# Nanobody substitutions against a HIT domain-containing protein, trial by trial

The target is a HIT domain-containing protein from Candidatus Berkelbacteria; the binder is a nanobody, numbered sequentially along the chain shown.

Target sequence: MDKCLFCQIIEGNLPCEKVLETSHYMAFKDIHPKAPVHVLIVPKRHVERPEELRAEELHDMFLGSEEIAQILGVKETGYRLIFNVGKHAGQEIDHVHLHLLGGAPSGRMF

Starting nanobody sequence: EVQLVESGGGLVQAGGSLRLSCVASGITSSLDAMAWYRQPPGNERDWVATIYGSGTTYADSVKGRFTVSRDNAKNTLYLQMNSLEPEDTATYYCWDILNPIWGQGTLVTVSS

This is the structural model for those sequences.
């Protein structure tokens, strides 16, 4: 069985550049950023799809995204929030994560 | 697309050592999020080790005997295998966590 990369990061077994952490999620910088600001907001519970998130987890993650945008200086200039769900969306780690992207004008939606 | 080519496998007696290589090619040259897996004959593919940024982690069965390293100049991931046991016999695969494809792997056979 594959060992979940994000679980290992959340458990402290692998390093990350942490931005913010609550009881529900950990937010850390993407190791291969696609924008000047690229943060992954990851629920601490291992779930594979966003519809499996509890209401309080999802709410905390969405409110957290605004706080992270403020911390990283993209609140006023704008940022994009993305869940990539499933293979066609490019989800390659089966632990749900919310991308926060900013710091430059966004590219195409699709 | 990333291509991964494993090499360095072979027949070795128990207690011996081998170093496996995984040469990466394609659009990305980064080896920042990589793993080693192995598939023993007739069994499922098992996780062996992960390298992520500056950190590494290992399956309990190989901890202390196996070491992952990389040479970014050569786009090569290494698995140093020491104190080999017959249960380490498997086809070994490297894996790009963010661009997962499987290559042919490299066979390691450990005889007693």
């Amino acid at each position: 069985m594959d060992k979940c990369l994000f679980c290992q990061i959340i458990e402290g077994n692998l390093p990350c550049e942490k931005v913010l952490e609550t009881s529900h999620y950990m937010a850390f910088k993407d190791i291969h950023p696609k924008a000047p600001v690229h943060v992954l907001i990851v629920p601490k519970r291992h779930v594979e799809r966003p519809e499996e998130l509890r209401a309080e987890e999802l709410h905390d993650m969405f409110l957290g995204s605004e706080e992270i945008a403020q911390i990283l200086g993209v609140k006023e200039t704008g940022y994009r929030l993305i869940f990539n769900v499933g293979k066609h969306a490019g989800q390659e780690i089966d632990h749900v994560h919310l991308h926060l992207l900013g710091g430059a004008p966004s590219g195409r939606m699709f | 697309e990333v291509q991964l080519v494993e090499s360095g496998g072979g027949l070795v007696q128990a207690g011996g050592s081998l170093r496996l290589s995984c040469v990466a090619s394609g659009i990305t040259s980064s080896l920042d999020a990589m793993a080693w897996y192995r598939q023993p004959p007739g069994n499922e593919r098992d996780w062996v080790a992960t390298i992520y940024g500056s950190g590494t982690t290992y399956a309990d069965s190989v901890k202390g005997r196996f070491t992952v390293s990389r040479d970014n100049a050569k786009n090569t991931l290494y698995l140093q295998m020491n104190s080999l046991e017959p249960e380490d016999t498997a086809t070994y695969y490297c894996w790009d966590i963010l661009n997962p494809i499987w290559g042919q792997g490299t066979l390691v056979t450990v005889s007693s």

Every structure and every binding outcome below was computed, and none was measured in a laboratory.

## Trial 1: G53L

The first substitution was G53L, in CDR2 of the nanobody. G53 has no side chain, and in the parent sequence it made only slight contact with the target's I31. Leucine puts a bulky, greasy side chain at that point in the loop.

The predicted effect was strongly negative, so the parent sequence stayed as it was. The model gave no reliable placement for L53, so its new contacts can't be described. A likely reason is size: a loop position that sits close to the target without a side chain may have no room for a leucine, even with a hydrophobic isoleucine nearby.

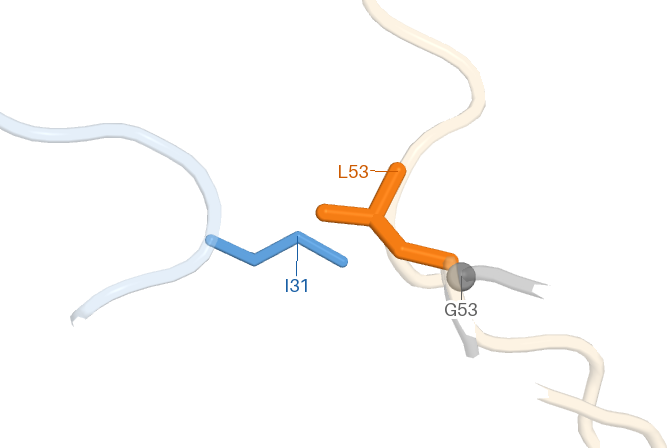
G53L laid onto the earlier design's pose, with the old side chain in gray, the new one in orange and the target's I31 in blue. Each close-up shows one of several predicted models, with close polar atoms joined by dashes; a bond that most other predictions lack is treated as absent in the text.

## Trial 2: T57S

T57S was also in CDR2. T57 packed against the target's L14. Serine keeps threonine's hydroxyl but drops its methyl group, so this was a small trim that left the polar part in place.

Computed binding went up, and T57S was carried forward into the parent sequence. In the model, S57 still packed against L14 and now also formed a hydrogen bond with the target's Q8. Elsewhere, the side chain of Y37 gained a hydrogen bond to the backbone of the target's K3, and I97 began packing on L5. The smaller side chain may have let the hydroxyl pair with Q8 without giving up L14, though the changes further away could have contributed too.

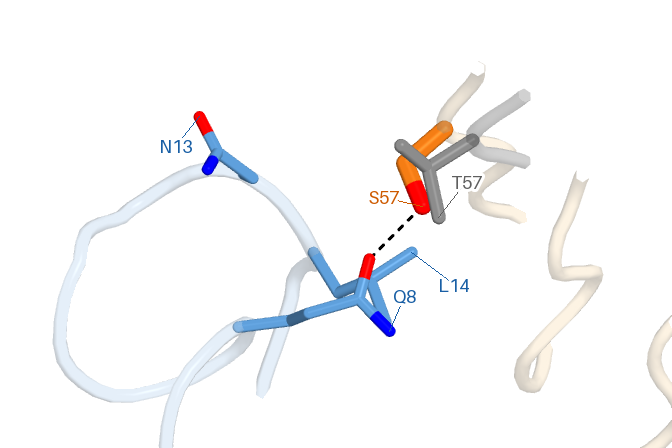
T57S, with the target's Q8, N13 and L14.

## Trial 3: G53L

G53L was tried again, this time with S57 in the parent sequence. G53 still had only a light contact with the target's I31, so the question was whether the altered CDR2 would now accept a leucine.

A large predicted loss followed, and the parent sequence was kept. Once more the model could not place L53 with any confidence. The same inference holds as before: leucine is probably too bulky here, and trimming position 57 did not change that.

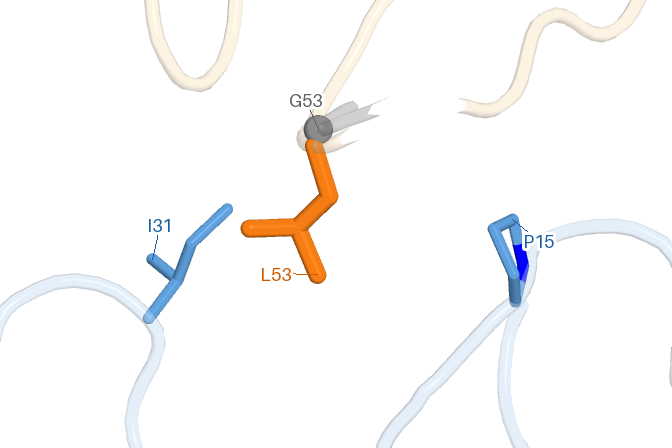
G53L laid onto the earlier design's pose, with the target's P15 and I31.

## Trial 4: G55A + T56V + N99D

Three substitutions came together. G55 and T56 are in CDR2: G55 lightly touched the target's L14 and P15, and T56 lightly touched N13 and L14. N99 is in CDR3, where it had a slight contact with E92. The set added a methyl group at 55, swapped a hydroxyl for a methyl at 56, and introduced a negative charge at 99.

Predicted binding was much weaker, and none of the three was kept. A55 did pack on P15, but V56 touched only L14, and D99 had no lasting contact with the target. Placing an acid near the acidic E92 is a plausible source of trouble, but the trial can't separate the three substitutions, so the blame can't be assigned.

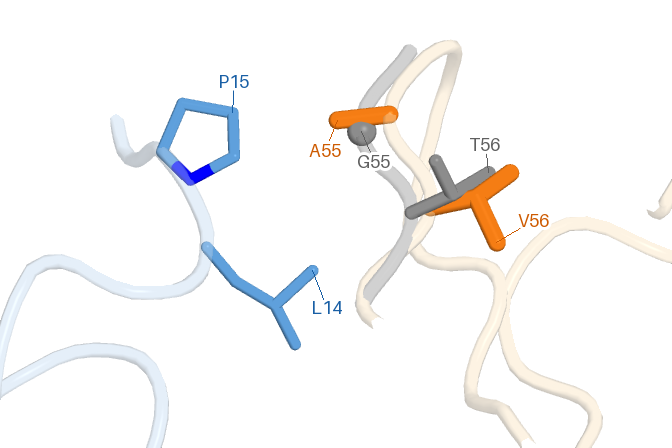
G55A and T56V, with the target's L14 and P15.

## Trial 5: S57G

S57G removed the side chain of S57, which packed on the target's L14 and hydrogen-bonded to Q8. Glycine can offer neither interaction through a side chain, and it also makes the loop more flexible.

This was expected to hurt binding badly, and the parent sequence kept S57. The model had no dependable position for G57, so nothing can be said about what it touched. The loss fits the idea that the small polar side chain at 57 does real work against Q8 and L14.

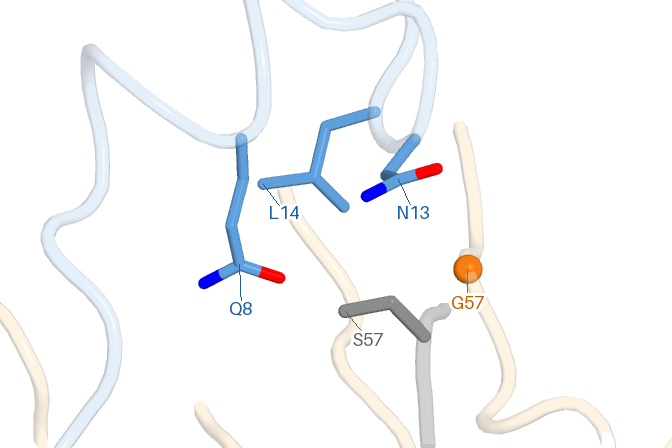
S57G, with the target's Q8, N13 and L14.

## Trial 6: Y52F

Y52, in CDR2, packed against four hydrophobic residues of the target: L5, I9, L14 and I31. Y52F keeps the aromatic ring and removes only the hydroxyl, making it the most conservative way to ask whether the ring alone is enough.

Computed binding went down sharply, and Y52 stayed. No trustworthy arrangement was predicted for F52. Since the ring was preserved, the hydroxyl appears to matter, yet the parent model showed no hydrogen bond from Y52 to the target. The listed contacts therefore don't explain the size of the drop.

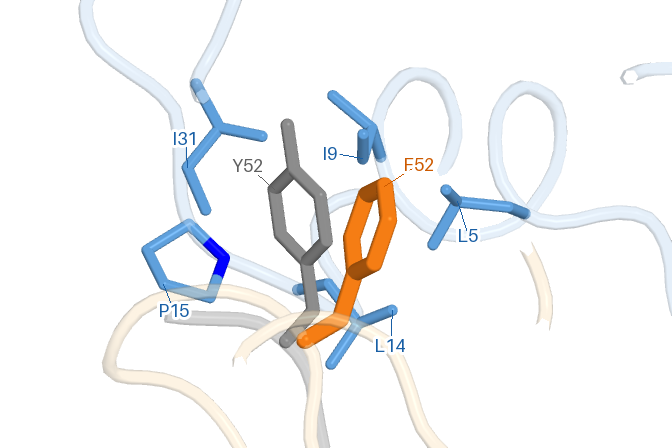
Y52F laid onto the earlier design's pose, with the target's L5, I9, L14, P15 and I31.

## Trial 7: T50H

T50 lies in CDR2 and had light contacts with the target's L5, Q8 and L14. T50H replaced this compact residue with a larger, aromatic and still polar one.

The predicted effect was negative, and by a wide margin, so T50 was retained. H50 could not be placed confidently. Histidine's extra bulk is the simplest explanation, because T50 already sat close to three target residues.

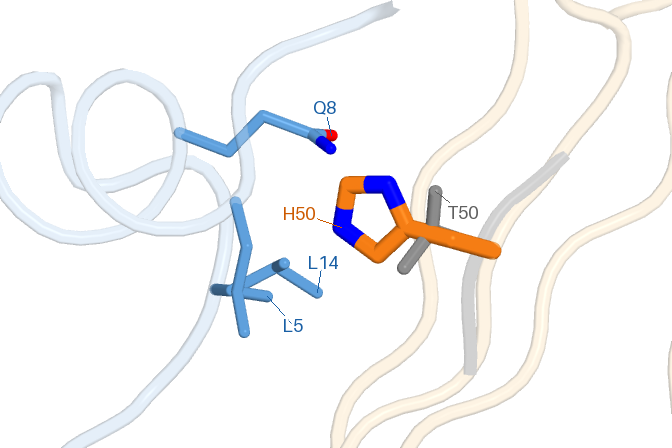
T50H laid onto the earlier design's pose, with the target's L5, Q8 and L14.

## Trial 8: S57Y

Position 57 came up again, now with S57Y. S57 was still packing on the target's L14 and hydrogen-bonding to Q8. Tyrosine also carries a hydroxyl, but at the far end of a large aromatic ring.

Predicted binding was far weaker, and the parent sequence did not change. The model offered no credible pose for Y57. A hydroxyl by itself seems not to be enough; the side chain probably has to be small as well.

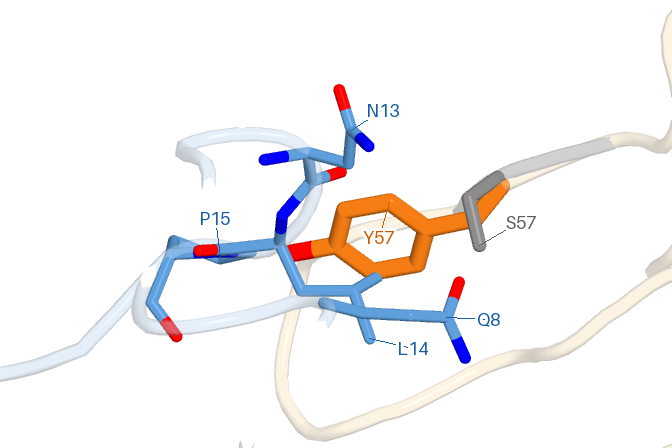
S57Y laid onto the earlier design's pose, with the target's Q8, N13, L14 and P15.

## Trial 9: Y52N

Y52N replaced the tyrosine that covered the target's L5, I9, L14 and I31 with a short, polar amide side chain.

A large predicted loss resulted, and Y52 was kept. N52 had no reliable placement. Asparagine has no ring and little hydrophobic surface, so it is a poor match for four greasy neighbors.

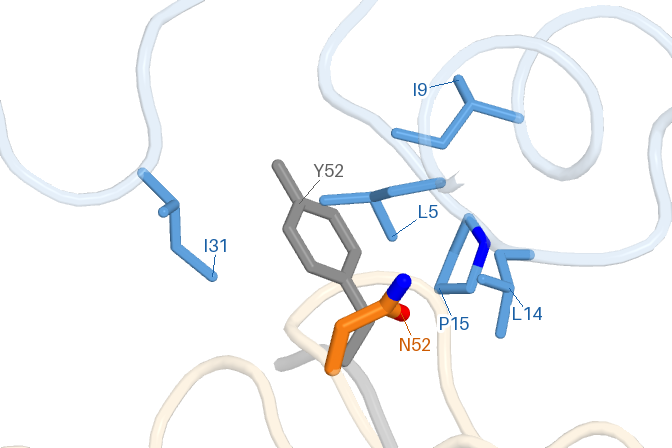
Y52N laid onto the earlier design's pose, with the target's L5, I9, L14, P15 and I31.

## Trial 10: Y52H

Y52H tested a different ring at the same place. Y52 still packed on the target's L5, I9, L14 and I31; histidine is aromatic too, but smaller and more polar than tyrosine.

Binding was again computed to be much weaker, so the substitution was dropped. H52 could not be located with confidence. Having an aromatic ring does not seem to be sufficient, and histidine's smaller, more polar ring probably suits this hydrophobic patch less well.

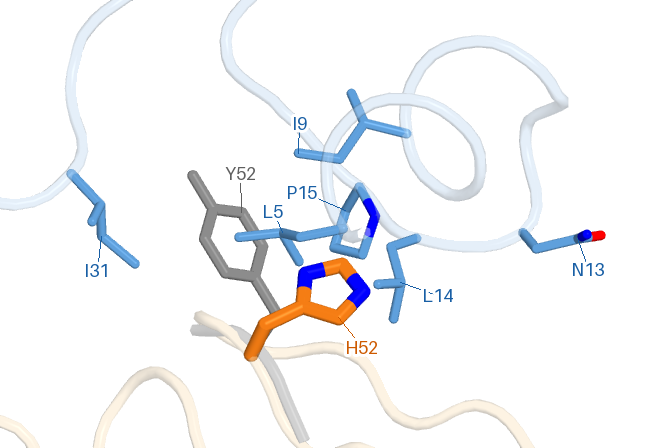
Y52H laid onto the earlier design's pose, with the target's L5, I9, N13, L14, P15 and I31.

## Trial 11: P100N

P100N moved to CDR3. P100 had only a marginal contact with the target's E92. Asparagine swaps a rigid, nonpolar residue for a flexible, polar one.

Predicted binding was weaker, a plain loss but not one of the largest, and P100 stayed in the parent sequence. N100 had no stable contact with the target. Since P100 had touched so little, lost contact explains the result poorly; a change in the loop's rigidity is possible, but the model does not show it.

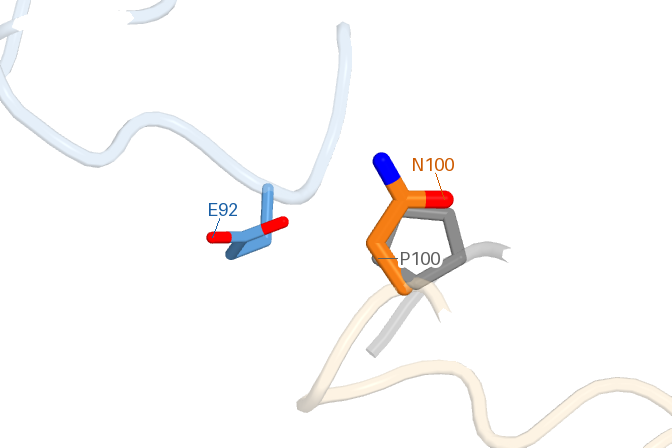
P100N, with the target's E92.

## Trial 12: Y52L + T56Y + P100S

This trial joined Y52L and T56Y in CDR2 with P100S in CDR3. Y52 packed on the target's L5, I9, L14 and I31, T56 brushed N13 and L14, and P100 lightly touched E92. Leucine is hydrophobic but has no ring or hydroxyl, while T56Y added a large ring nearby.

The combination was expected to hurt binding severely, and the parent sequence stood. None of the three new residues had a dependable pose. Losing the tyrosine at 52 fits the pattern of the single substitutions there, but the separate effects of T56Y and P100S can't be read from this trial.

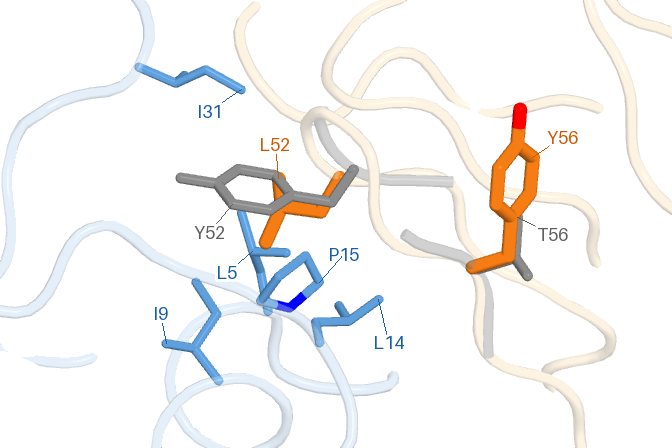
Y52L and T56Y laid onto the earlier design's pose, with the target's L5, I9, L14, P15 and I31.

## Trial 13: S30R + T56I + P100S

S30R was in CDR1, T56I in CDR2 and P100S in CDR3. S30 formed a hydrogen bond with the target's H32, T56 had light contacts with N13 and L14, and P100 slightly touched E92. Arginine is long and positively charged, isoleucine is more hydrophobic than threonine, and serine is small and polar.

Computed binding went up, and all three substitutions were carried forward. R30 packed on H32 in place of the former hydrogen bond. I56 kept a slight contact with L14 alone, and S100 still only grazed E92. Meanwhile T50 began packing on L14, and I97 stopped packing on L5. The broader contact between R30 and H32 is one plausible contributor, but the three arrived together and the gain can't be divided among them.

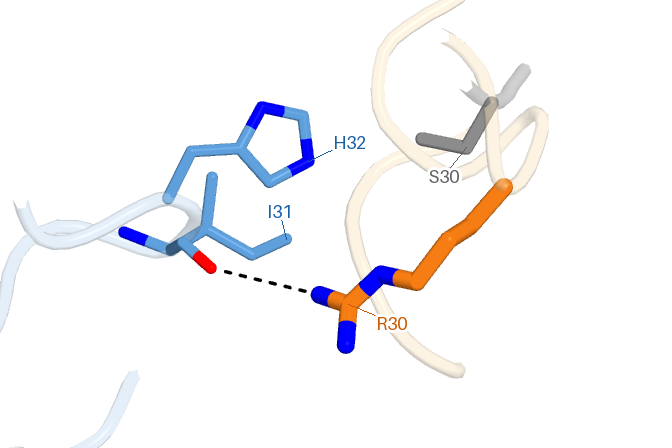
S30R, with the target's I31 and H32.

## Trial 14: S57D

S57D returned to the serine that packed on the target's L14 and hydrogen-bonded to Q8. Aspartate is still fairly small and can form hydrogen bonds, but it brings a negative charge.

The predicted effect was strongly negative, and S57 remained. D57 had no confident placement. Burying a charge against L14 is likely to be costly, even with the polar Q8 close by.

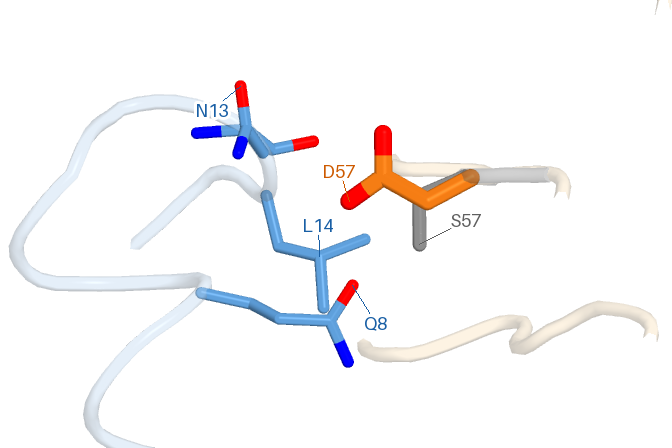
S57D laid onto the earlier design's pose, with the target's Q8, N13 and L14.

## Trial 15: Y52F + I97N + L98F

Y52F reappeared with two CDR3 substitutions, I97N and L98F. Y52 packed on the target's L5, I9, L14 and I31. I97 lightly touched L5, E92 and I93, while L98 packed on H32 and I93. The set removed a hydroxyl, made position 97 polar and enlarged position 98.

Predicted binding was much weaker, and the parent sequence was unchanged. The model could not settle any of the three new side chains. Y52F alone had already given a large predicted loss in an earlier parent, which may account for much of this one; I97N and L98F remain unjudged.

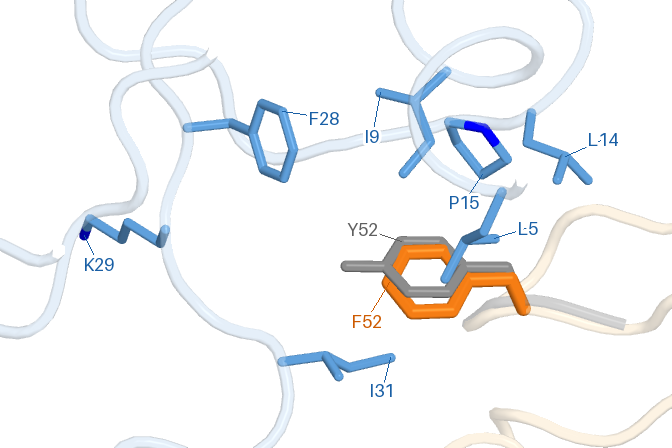
Y52F laid onto the earlier design's pose, with the target's L5, I9, L14, P15, F28, K29 and I31.

## Trial 16: Y52D

Y52D replaced the large tyrosine, packed among the target's L5, I9, L14 and I31, with a short, negatively charged residue.

A severe loss was predicted, and Y52 was retained. D52 had no believable pose. A charged side chain with no ring is badly suited to a hydrophobic surface like this one.

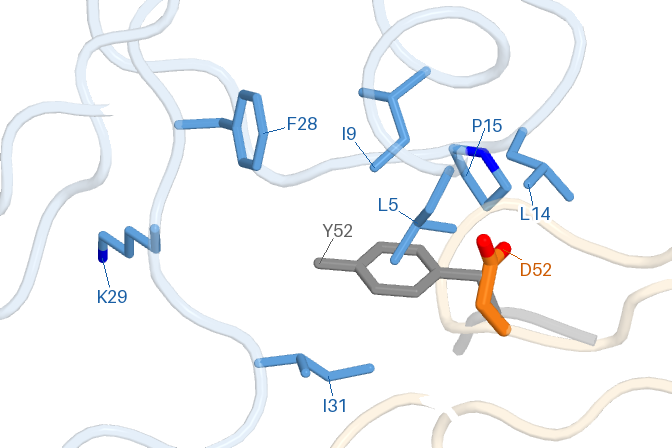
Y52D laid onto the earlier design's pose, with the target's L5, I9, L14, P15, F28, K29 and I31.

## Trial 17: S54D + I56L + S57G

All three substitutions fell in CDR2. S54 lightly touched the target's P15, I56 lightly touched L14, and S57 packed on L14 and hydrogen-bonded to Q8. The changes added a negative charge at 54, reshaped the hydrophobic side chain at 56 and removed the side chain at 57.

Computed binding went down by a large amount, and nothing was carried forward. No reliable contacts were available for any of the new residues. S57G alone had earlier been predicted to be very harmful, so it is a reasonable suspect, but this trial says little about S54D or I56L.

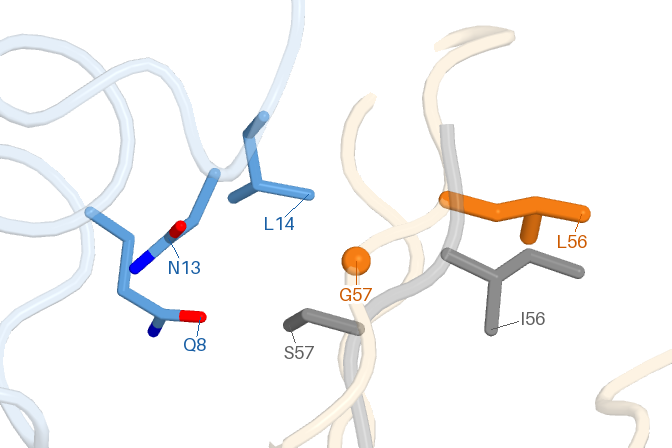
S57G and I56L, with the target's Q8, N13 and L14.

## Trial 18: Y52E

Y52E put a longer acid where Y52 packed on the target's L5, I9, L14 and I31. Compared with aspartate, glutamate has more reach but the same negative charge.

It was expected to hurt binding badly, and the parent sequence kept its tyrosine. E52 could not be placed with confidence. The extra length evidently did not rescue the substitution, which fits a charge being unwelcome in this patch.

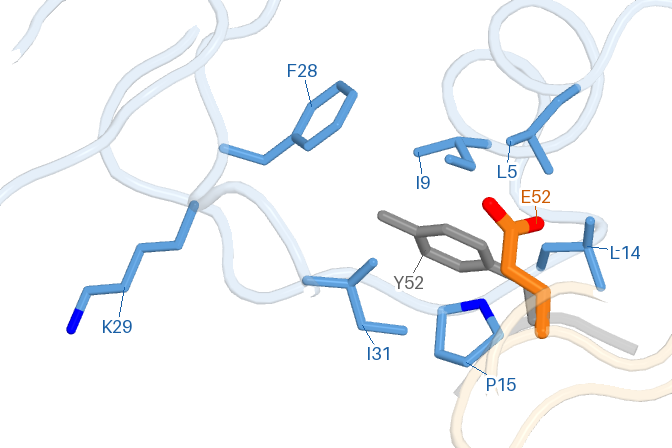
Y52E laid onto the earlier design's pose, with the target's L5, I9, L14, P15, F28, K29 and I31.

## Trial 19: D32E + S54T + S100G

D32E was in CDR1, S54T in CDR2 and S100G in CDR3. D32 packed on the target's I31 and H32 and hydrogen-bonded to H32; S54 and S100 had slight contacts with P15 and E92. D32E keeps the charge but lengthens the side chain, S54T adds a methyl group, and S100G removes a side chain.

Predicted binding was weaker, a plain loss, so all three were set aside. E32 still packed on I31 and H32 but no longer formed the hydrogen bond. T54 and G100 kept their light contacts, and I97 gained packing on I93. The missing hydrogen bond may have outweighed that gain, though the other two substitutions can't be ruled out.

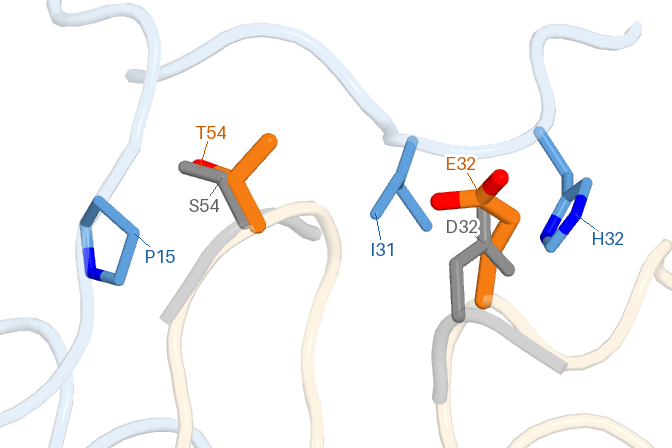
D32E and S54T, with the target's P15, I31 and H32.

## The overall best

The best design was the parent sequence from trial 13, carrying S30R, T56I, T57S and P100S relative to the start. Its predicted binding was far stronger than the starting nanobody's, and its modelled interface was moderately confident.

Final nanobody sequence: EVQLVESGGGLVQAGGSLRLSCVASGITSRLDAMAWYRQPPGNERDWVATIYGSGISYADSVKGRFTVSRDNAKNTLYLQMNSLEPEDTATYYCWDILNSIWGQGTLVTVSS

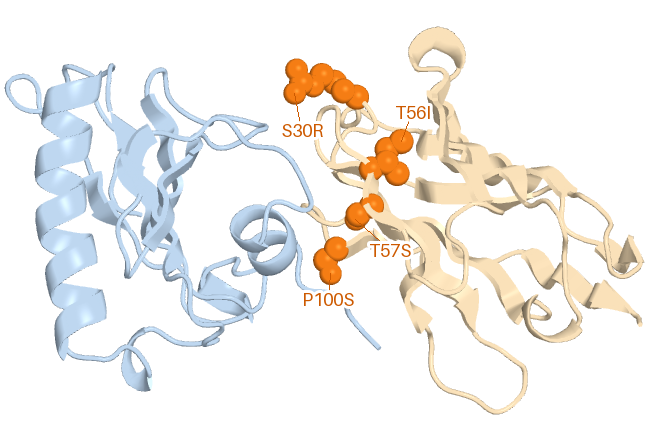
The whole final complex, with the target in pale blue, the nanobody in pale orange and the side chains that differ from the start as orange spheres.

## What this target wants from a binder

The predictions favor a nanobody whose CDR2 covers the target's hydrophobic patch of L5, I9, L14 and I31. Y52 is the center of that contact. Phenylalanine, histidine, asparagine, aspartate and glutamate each gave a large predicted loss there on their own, and leucine failed as part of a set. The advice is to keep tyrosine, while accepting that the contacts don't show why its hydroxyl matters.

Next to it, position 57 favors a small side chain with a hydroxyl, able to meet both Q8 and L14. Serine was predicted to beat threonine, while glycine, tyrosine and aspartate all did much worse. T50 should probably stay compact: histidine was strongly disfavored, and in the final model T50 packs on L14 and hydrogen-bonds to Q8. G53 is best left without a side chain, since leucine failed there twice.

Around H32, the final model has R30 packing on the ring and D32 hydrogen-bonding to it. Both look worth keeping, but S30R was tested only alongside T56I and P100S, and D32E only alongside two other changes. In CDR3, L98 packs on H32 and I93 and is a sensible residue to preserve, although it was never tested alone.

At the edge, Y37 and W47 contact the target's D2 and K3; neither was varied. Positions 56 and 100 touch the target only lightly. Isoleucine and serine there belong to the best design, but their individual value is unproven, and asparagine at 100 was predicted to weaken binding. Above all, the predictions advise against charge or lost aromatic surface at 52, and against bulk, charge or a missing side chain at 57.